Student: What is the target, and where does the binder sit on it?

Tutor: It is a DUF1801 domain-containing protein from a Chloroflexota bacterium. The binder, a nanobody, is modelled against a helical surface made largely of small or nonpolar side chains. All the structures and effects on binding we discuss come from computation, not from experiment.

Student: The target sequence is: MADSAALEAGVNRLLEEHPPGLQAIERALRATIQAAFPSAIEQVDFGNKLIAFGHSMKIRGLLFAIIAHKEHVNLQLADGADLADPTGLIEGTGKRIRHVKIRSVEAASSPGVVALILAQLAARPAA

The starting nanobody is: DVQLVESGGGLVQPGGSLRLSCAASESIFRGSVMAWYRQGPGEQRELVAVILITGTGFYADSVKGRFTISRDNAKNMVYLLMSNLRPEDTAVYYCNRVFGRPWGQGTQVTVSS

Co-folded model of the target and the binder:
């Protein structure tokens, strides 16, 4: 209970720094991840200005991050280079880590984004 | 060897409603996130809606507010309730698990005045 309240306060504090449109996208994407990944361990990283999700907070356990940019929100995918992406949503050039640019609340809750979250979960199951 | 059977399609006027059904084998359905896709004439198959094991649904923007996906885990059934149908909803509709293969035969929905 105290940990949950601290998490919510941290999320609110991180997101308050962002324009209202980006806040709305970040909250929608967070809700989508929570729905698809209810067992997620979630942490606000103020130093890197992101919300991390994983089976644990160790590097091997991290799966997703929500990262705000000037005009969009990135959904970071730990194994994005290896995921099936039939609609071409995944961008980036990293060896493993890739991202999806989310530009609207509607996109944050789209079935295409849910499908990629599920693909990442399947690629890196709990140990 | 038929593992997915879509049904409930038909000819309907704009503004009308249809309820699609998908009977899935247990091997496809059990523990799976299920989806409805559609493919219009000359188009690529597109993801229309996804339903989590918990019953939470997610929808393409073009159908949000008009379509409702649901599931019956005891019967291995997935449904798509389509309301306020438009001509652009004309397509063959398919169900599957997300990224699943192979496809069923689908069910044709035609929205025409």
């Amino acid at each position: 209970m105290a940990d949950s309240a601290a998490l919510e306060a941290g999320v609110n504090r991180l997101l308050e720094e962002h324009p209202p449109g980006l806040q709305a996208i970040e909250r929608a994407l967070r809700a989508t991840i929570q729905a698809a990944f209810p067992s997620a361990i979630e942490q606000v990283d103020f130093g890197n200005k992101l919300i991390a999700f994983g089976h644990s907070m160790k590097i091997r356990g991290l799966l997703f991050a929500i990262i705000a940019h000037k005009e969009h929100v990135n959904l970071q995918l730990a194994d994005g280079a290896d995921l099936a992406d039939p609609t071409g949503l995944i961008e980036g050039t990293g060896k493993r880590i890739r991202h999806v640019k989310i530009r609207s609340v509607e996109a944050a809750s789209s079935p295409g984004v849910v499908a990629l979250i599920l693909a990442q979960l399947a690629a890196r199951p709990a140990a | 060897d038929v593992q997915l059977v879509e049904s409930g399609g038909g000819l309907v006027q704009p503004g009308g409603s249809l309820r699609l059904s998908c009977a899935a084998s247990e091997s496809i359905f059990r523990g799976s996130v299920m989806a409805w896709y559609r493919q219009g004439p000359g188009e690529q198959r597109e993801l229309v809606a996804v339903i989590l094991i918990t019953g939470t649904g997610f929808y393409a923007d073009s159908v949000k507010g008009r379509f409702t996906i649901s599931r019956d885990n005891a019967k291995n059934m997935v449904y798509l309730l389509m309301s306020n149908l438009r001509p652009e909803d004309t397509a063959v509709y398919y169900c599957n698990r997300v990224f699943g293969r192979p496809w069923g035969q689908g069910t044709q929905v035609t929205v025409s005045s």

How do they meet?

Tutor: We number each chain sequentially, without an antibody scheme. In the binder's CDR1 loop, Val33 touches target Leu118. In CDR2, Val50 meets target Pro111, Leu52 meets Ala35, and Phe58 lies across Thr32, Ser109 and Val114. In CDR3, Val98 and Phe99 share target Ala115, with Phe99 also reaching Pro86. Framework residues Leu47 and Asp61 touch target Pro111 and Glu106, respectively. This design is our baseline until a candidate improves on it.

Student: What happens with leucine in place of the binder's Phe58?

Tutor: That candidate is expected to be a far weaker binder. The ring spans target Thr32, Ser109 and Val114, whereas the leucine version has no reliable placement. Leucine is hydrophobic too, but may lack the necessary breadth.

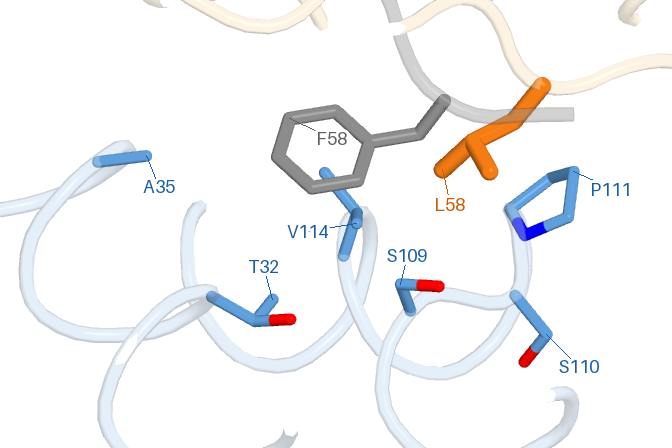
Leucine (orange, new) replaces binder Phe58 (gray, old) near target Thr32, Ser109 and Val114 (blue). The close-ups each come from a single predicted structure, whose polar contacts are dashed; the description keeps to bonds found in a majority of the models.

Student: And methionine in place of Val50, with isoleucine in place of Leu52?

Tutor: A much weaker binder is expected. The original pair rests on target Pro111 and Ala35, and the new contacts are uncertain. Extra length or altered branching could spoil the fit, but this candidate cannot separate the two.

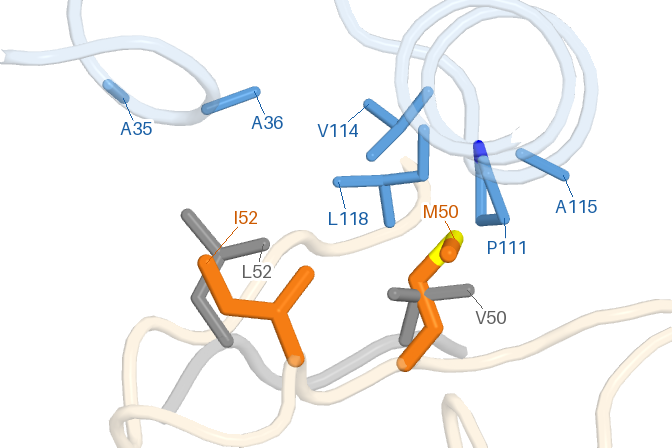
Methionine and isoleucine replace binder Val50 and Leu52 near target Pro111 and Ala35.

Student: What about arginine in place of Phe58?

Tutor: It is expected to be a far weaker binder, and no convincing arrangement emerges. Putting a flexible, charged chain where the ring covers target Val114 probably costs both packing and favorable contact with water.

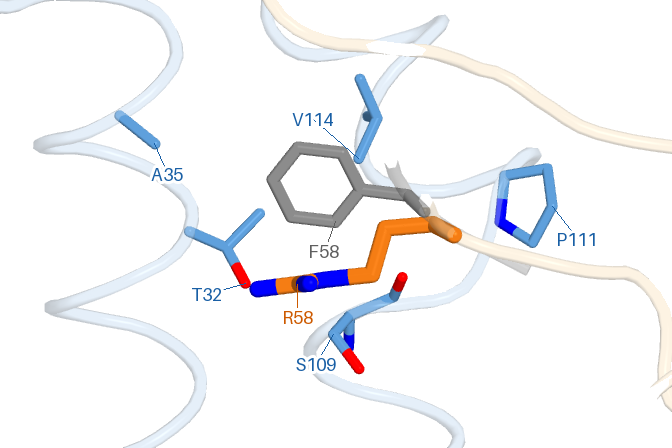
Arginine replaces binder Phe58 beside target Thr32, Ser109 and Val114.

Student: Suppose we have tyrosine in place of Val33 and glutamate in place of Val50?

Tutor: Expect a much weaker binder. The valines touch target Leu118 and Pro111, both nonpolar, while their replacements cannot be placed with confidence. Tyrosine's bulk, a buried glutamate charge, or both might be responsible.

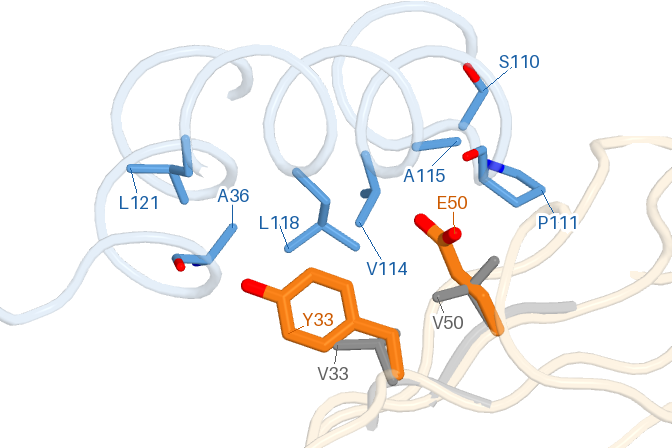
Tyrosine and glutamate replace binder Val33 and Val50, overlaid on the baseline pose near target Leu118 and Pro111.

Student: How about tryptophan in place of Phe58, plus proline in place of Val98?

Tutor: This pair is expected to make a far weaker binder. Nothing dependable replaces the ring's contacts or the valine's packing against target Ala115. Tryptophan may be too large, and proline may distort CDR3 by restricting its backbone, though neither effect is isolated.

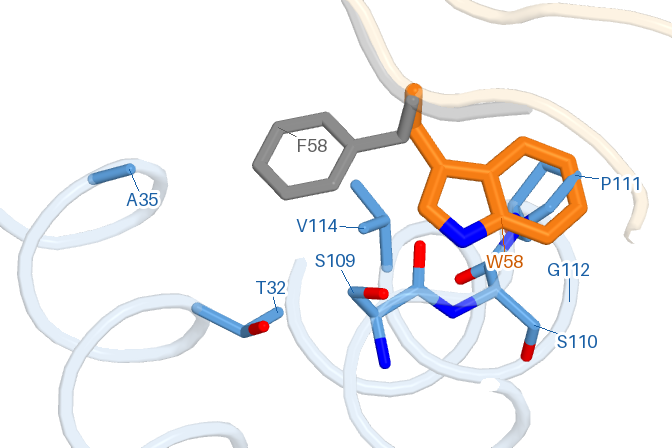
Tryptophan replaces binder Phe58, overlaid on the baseline pose near target Thr32, Ser109 and Val114.

Student: What does lysine in place of Phe58 do?

Tutor: The expectation is a much weaker binder, with its position on the target unresolved. Target Thr32, Ser109 and Val114, which the ring touches, offer no negative charge to balance lysine's positive one.

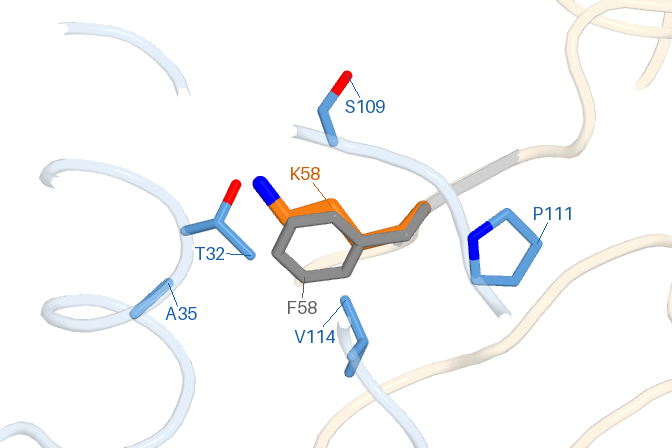
Lysine replaces binder Phe58, superimposed on the baseline pose beside target Thr32, Ser109 and Val114.

Student: In CDR3, what about methionine in place of Val98 and glutamine in place of Phe99?

Tutor: That is expected to be a weaker binder. The original residues cover target Ala115 and Pro86, and the candidate's contacts are unclear. Trading a ring for a polar amide could lose packing, but methionine may contribute too.

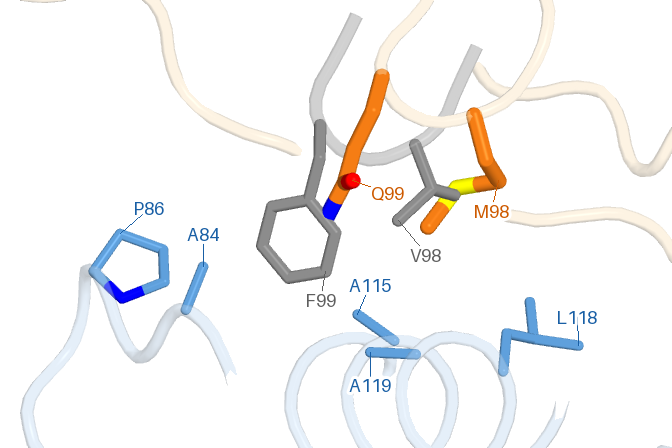
Methionine and glutamine replace binder Val98 and Phe99 near target Pro86, Ala115 and Ala119.

Student: And methionine in place of Leu52?

Tutor: A weaker binder is expected here. Leucine sits against target Ala35, while methionine yields no trustworthy fit. Its more flexible chain may settle less readily on alanine's lone methyl group.

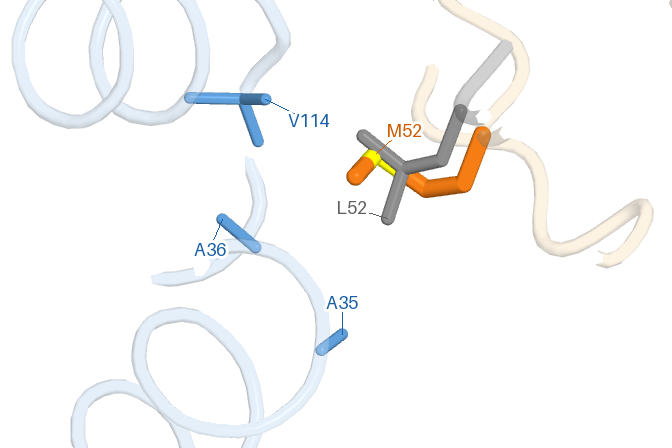
Methionine replaces binder Leu52 beside target Ala35, Ala36 and Val114.

Student: What if methionine in place of Val50 comes with valine in place of Phe58?

Tutor: The candidate is expected to be a far weaker binder. The baseline's contacts with target Pro111, Thr32, Ser109 and Val114 give way to an uncertain arrangement. Valine probably covers too little of the ring's footprint, and methionine's share is unknown.

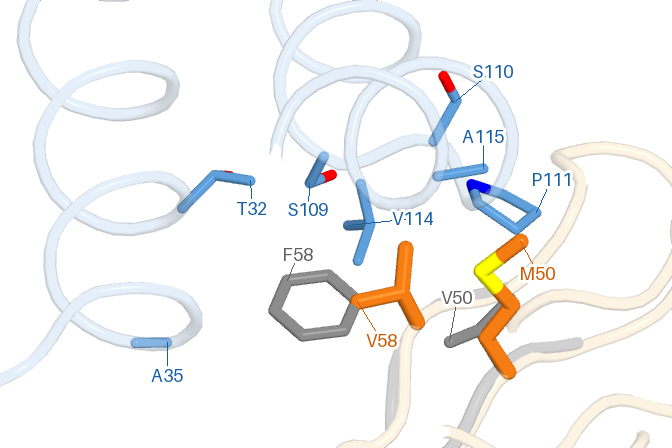
Methionine and valine replace binder Val50 and Phe58, overlaid on the baseline pose near target Thr32, Pro111 and Val114.

Student: How does phenylalanine in place of Leu52 fare?

Tutor: It is expected to be a much weaker binder, without a dependable docking position. A rigid ring may not fit where leucine meets target Ala35.

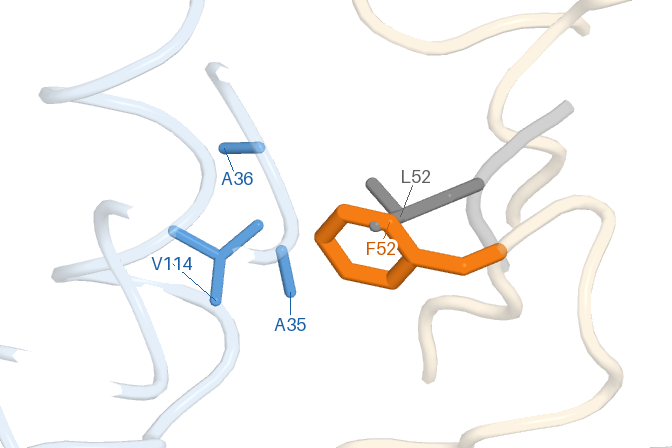
Phenylalanine replaces binder Leu52 near target Ala35, Ala36 and Val114.

Student: And valine in place of Phe99?

Tutor: Expect a far weaker binder. Phenylalanine bridges target Pro86 and Ala115. Valine's contacts cannot be established, but it is plausibly too short to do the same.

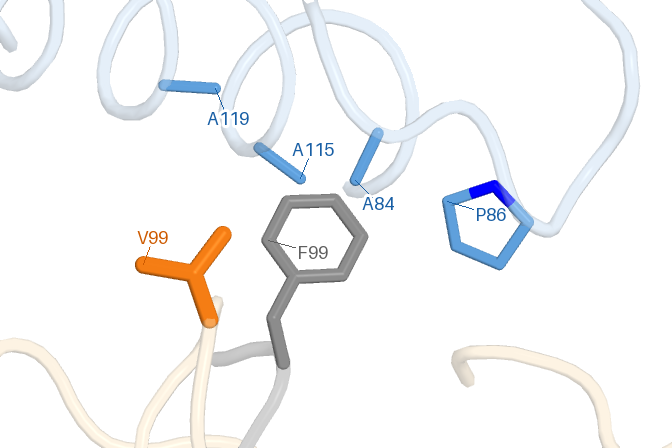
Valine replaces binder Phe99 near target Pro86, Ala115 and Ala119.

Student: What about isoleucine in place of Leu52 by itself?

Tutor: This swap is expected to give a much weaker binder, with no clear counterpart to leucine's contact on target Ala35. Isoleucine is the same size but branches nearer the backbone. Together with methionine and phenylalanine, it suggests that this position needs a particular shape as well as hydrophobicity.

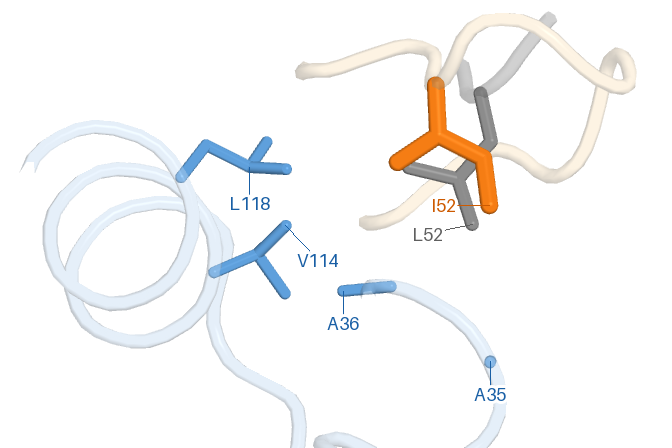
Isoleucine replaces binder Leu52 beside target Ala35, Ala36 and Leu118.

Student: What comes of aspartate in place of Val33 and histidine in place of Tyr59?

Tutor: This candidate is expected to be a stronger binder, so both swaps enter the baseline. Aspartate touches target Leu118 as valine does, and histidine, in CDR2, only grazes Ser109, Ser110 and Pro111, like tyrosine. Those contacts do not explain the gain. Elsewhere, however, binder Leu52 and Val98 now reach target Leu118, and binder Ala60 meets Pro111. The nanobody may sit more snugly, though neither swap can be credited alone.

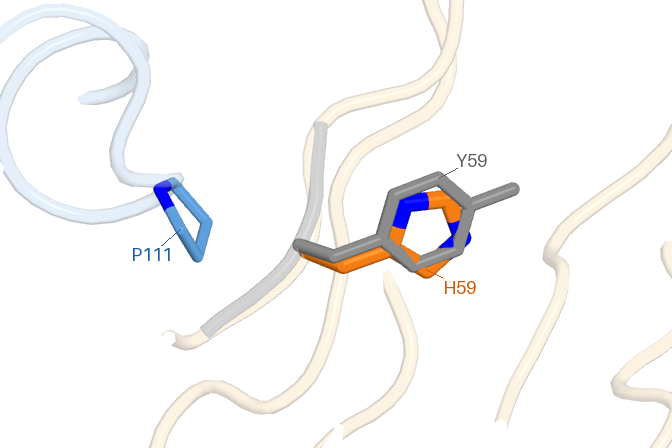
Histidine replaces binder Tyr59 near target Pro111.

Student: On that baseline, what about tyrosine in place of Phe58?

Tutor: A far weaker binder is expected. Phenylalanine still lies on target Thr32, Ser109 and Val114, yet adding a hydroxyl leaves the placement in doubt. That group may lack room or a hydrogen-bond partner.

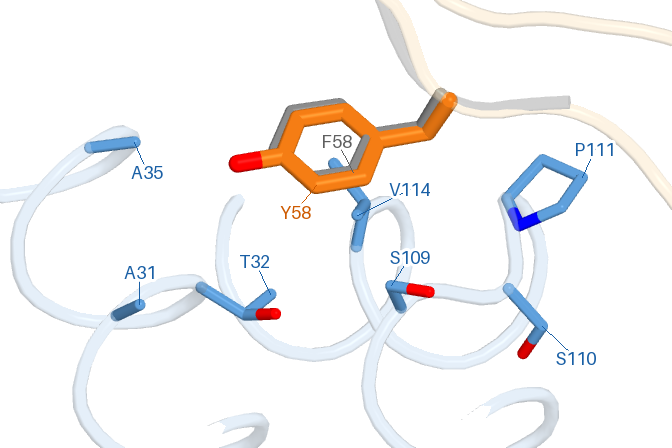
Tyrosine replaces binder Phe58 near target Ala31, Thr32, Ser109 and Val114.

Student: And tyrosine in place of Phe99?

Tutor: It is expected to be a stronger binder, and the swap joins the baseline. Going into this swap, Phe99 rests on target Ala115 and Ala119. Tyrosine keeps both contacts, adds Leu118, and hydrogen-bonds to the backbone of both alanines. That likely explains the gain: even where side chains are nonpolar, the backbone can offer polar partners.

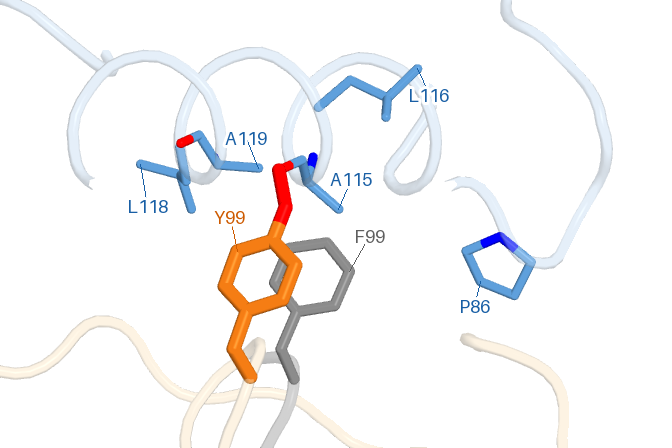
Tyrosine replaces binder Phe99 beside target Ala115, Leu118 and Ala119.

Student: What happens with tryptophan in place of Tyr99?

Tutor: That is expected to be a much weaker binder, so tyrosine stays. Tryptophan touches target Pro86, Ala115 and Ala119 and keeps the backbone hydrogen bond to Ala115. It loses the bond to Ala119 and the packing against Leu118, and its larger ring apparently cannot compensate.

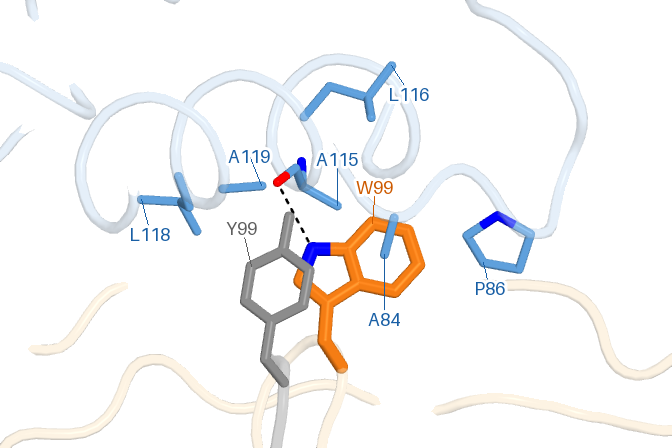
Tryptophan replaces binder Tyr99 near target Pro86, Ala115, Leu118 and Ala119.

Student: And methionine in place of Phe58?

Tutor: Expect a far weaker binder. In this baseline the ring touches target Pro111 as well as Thr32, Ser109 and Val114, whereas the methionine version finds no reliable seat. A flexible nonpolar chain seems a poor substitute for a flat ring.

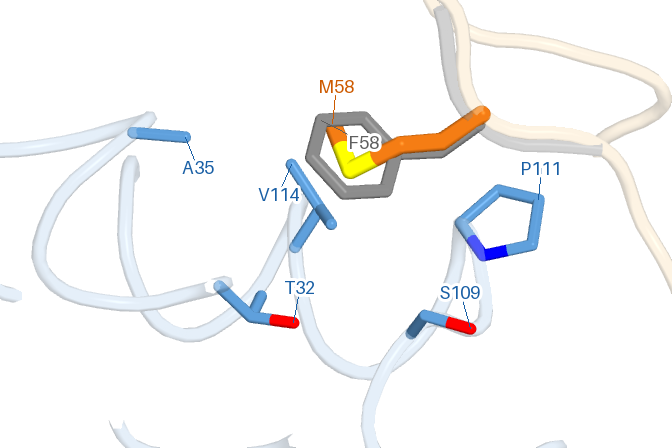
Methionine replaces binder Phe58, overlaid on the baseline pose near target Thr32, Ser109, Pro111 and Val114.

Student: Which design comes out best overall?

Tutor: The one with aspartate in place of Val33, histidine in place of Tyr59 and tyrosine in place of Phe99. It is expected to be a far stronger binder than the starting nanobody, with moderate confidence in its modelled interface.

Its sequence is: DVQLVESGGGLVQPGGSLRLSCAASESIFRGSDMAWYRQGPGEQRELVAVILITGTGFHADSVKGRFTISRDNAKNMVYLLMSNLRPEDTAVYYCNRVYGRPWGQGTQVTVSS

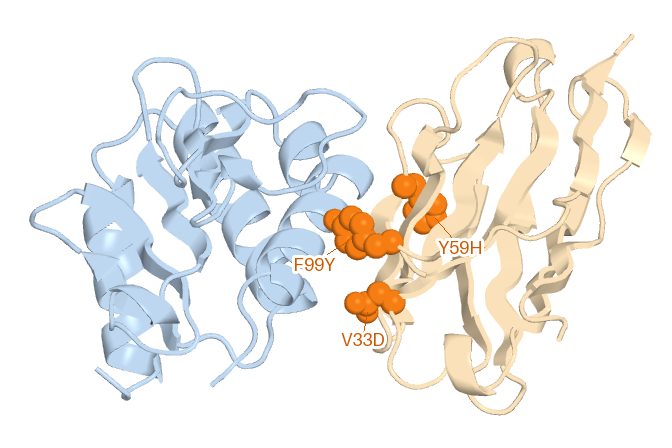
The final complex shows the target in pale blue and the binder in pale orange, with side chains that differ from the start as orange spheres.

Student: So what does this target want from a binder?

Tutor: The predictions favor closely fitted nonpolar packing on its helices. In CDR2, that means Phe58 across target Thr32, Ser109, Pro111 and Val114, and Leu52 against Ala35, Ala36 and Leu118. In CDR3, they favor Tyr99, which combines packing with hydrogen bonds to the backbone of target Ala115 and Ala119. Binder Asp33, touching target Leu118, and His59 are supported only as a pair.

Binder Leu47 and Val50 cover target Pro111, and Val98 covers target Ala115 and Leu118. Keeping them is reasonable, although Leu47 is never varied and the valines change only alongside other swaps.

The predictions disfavor charged, nonaromatic or hydroxyl-bearing replacements for Phe58, a differently shaped hydrophobe at Leu52, and either small valine or bulky tryptophan at position 99. An added hydroxyl is favored where it finds a partner, as it does on the target's backbone beside CDR3.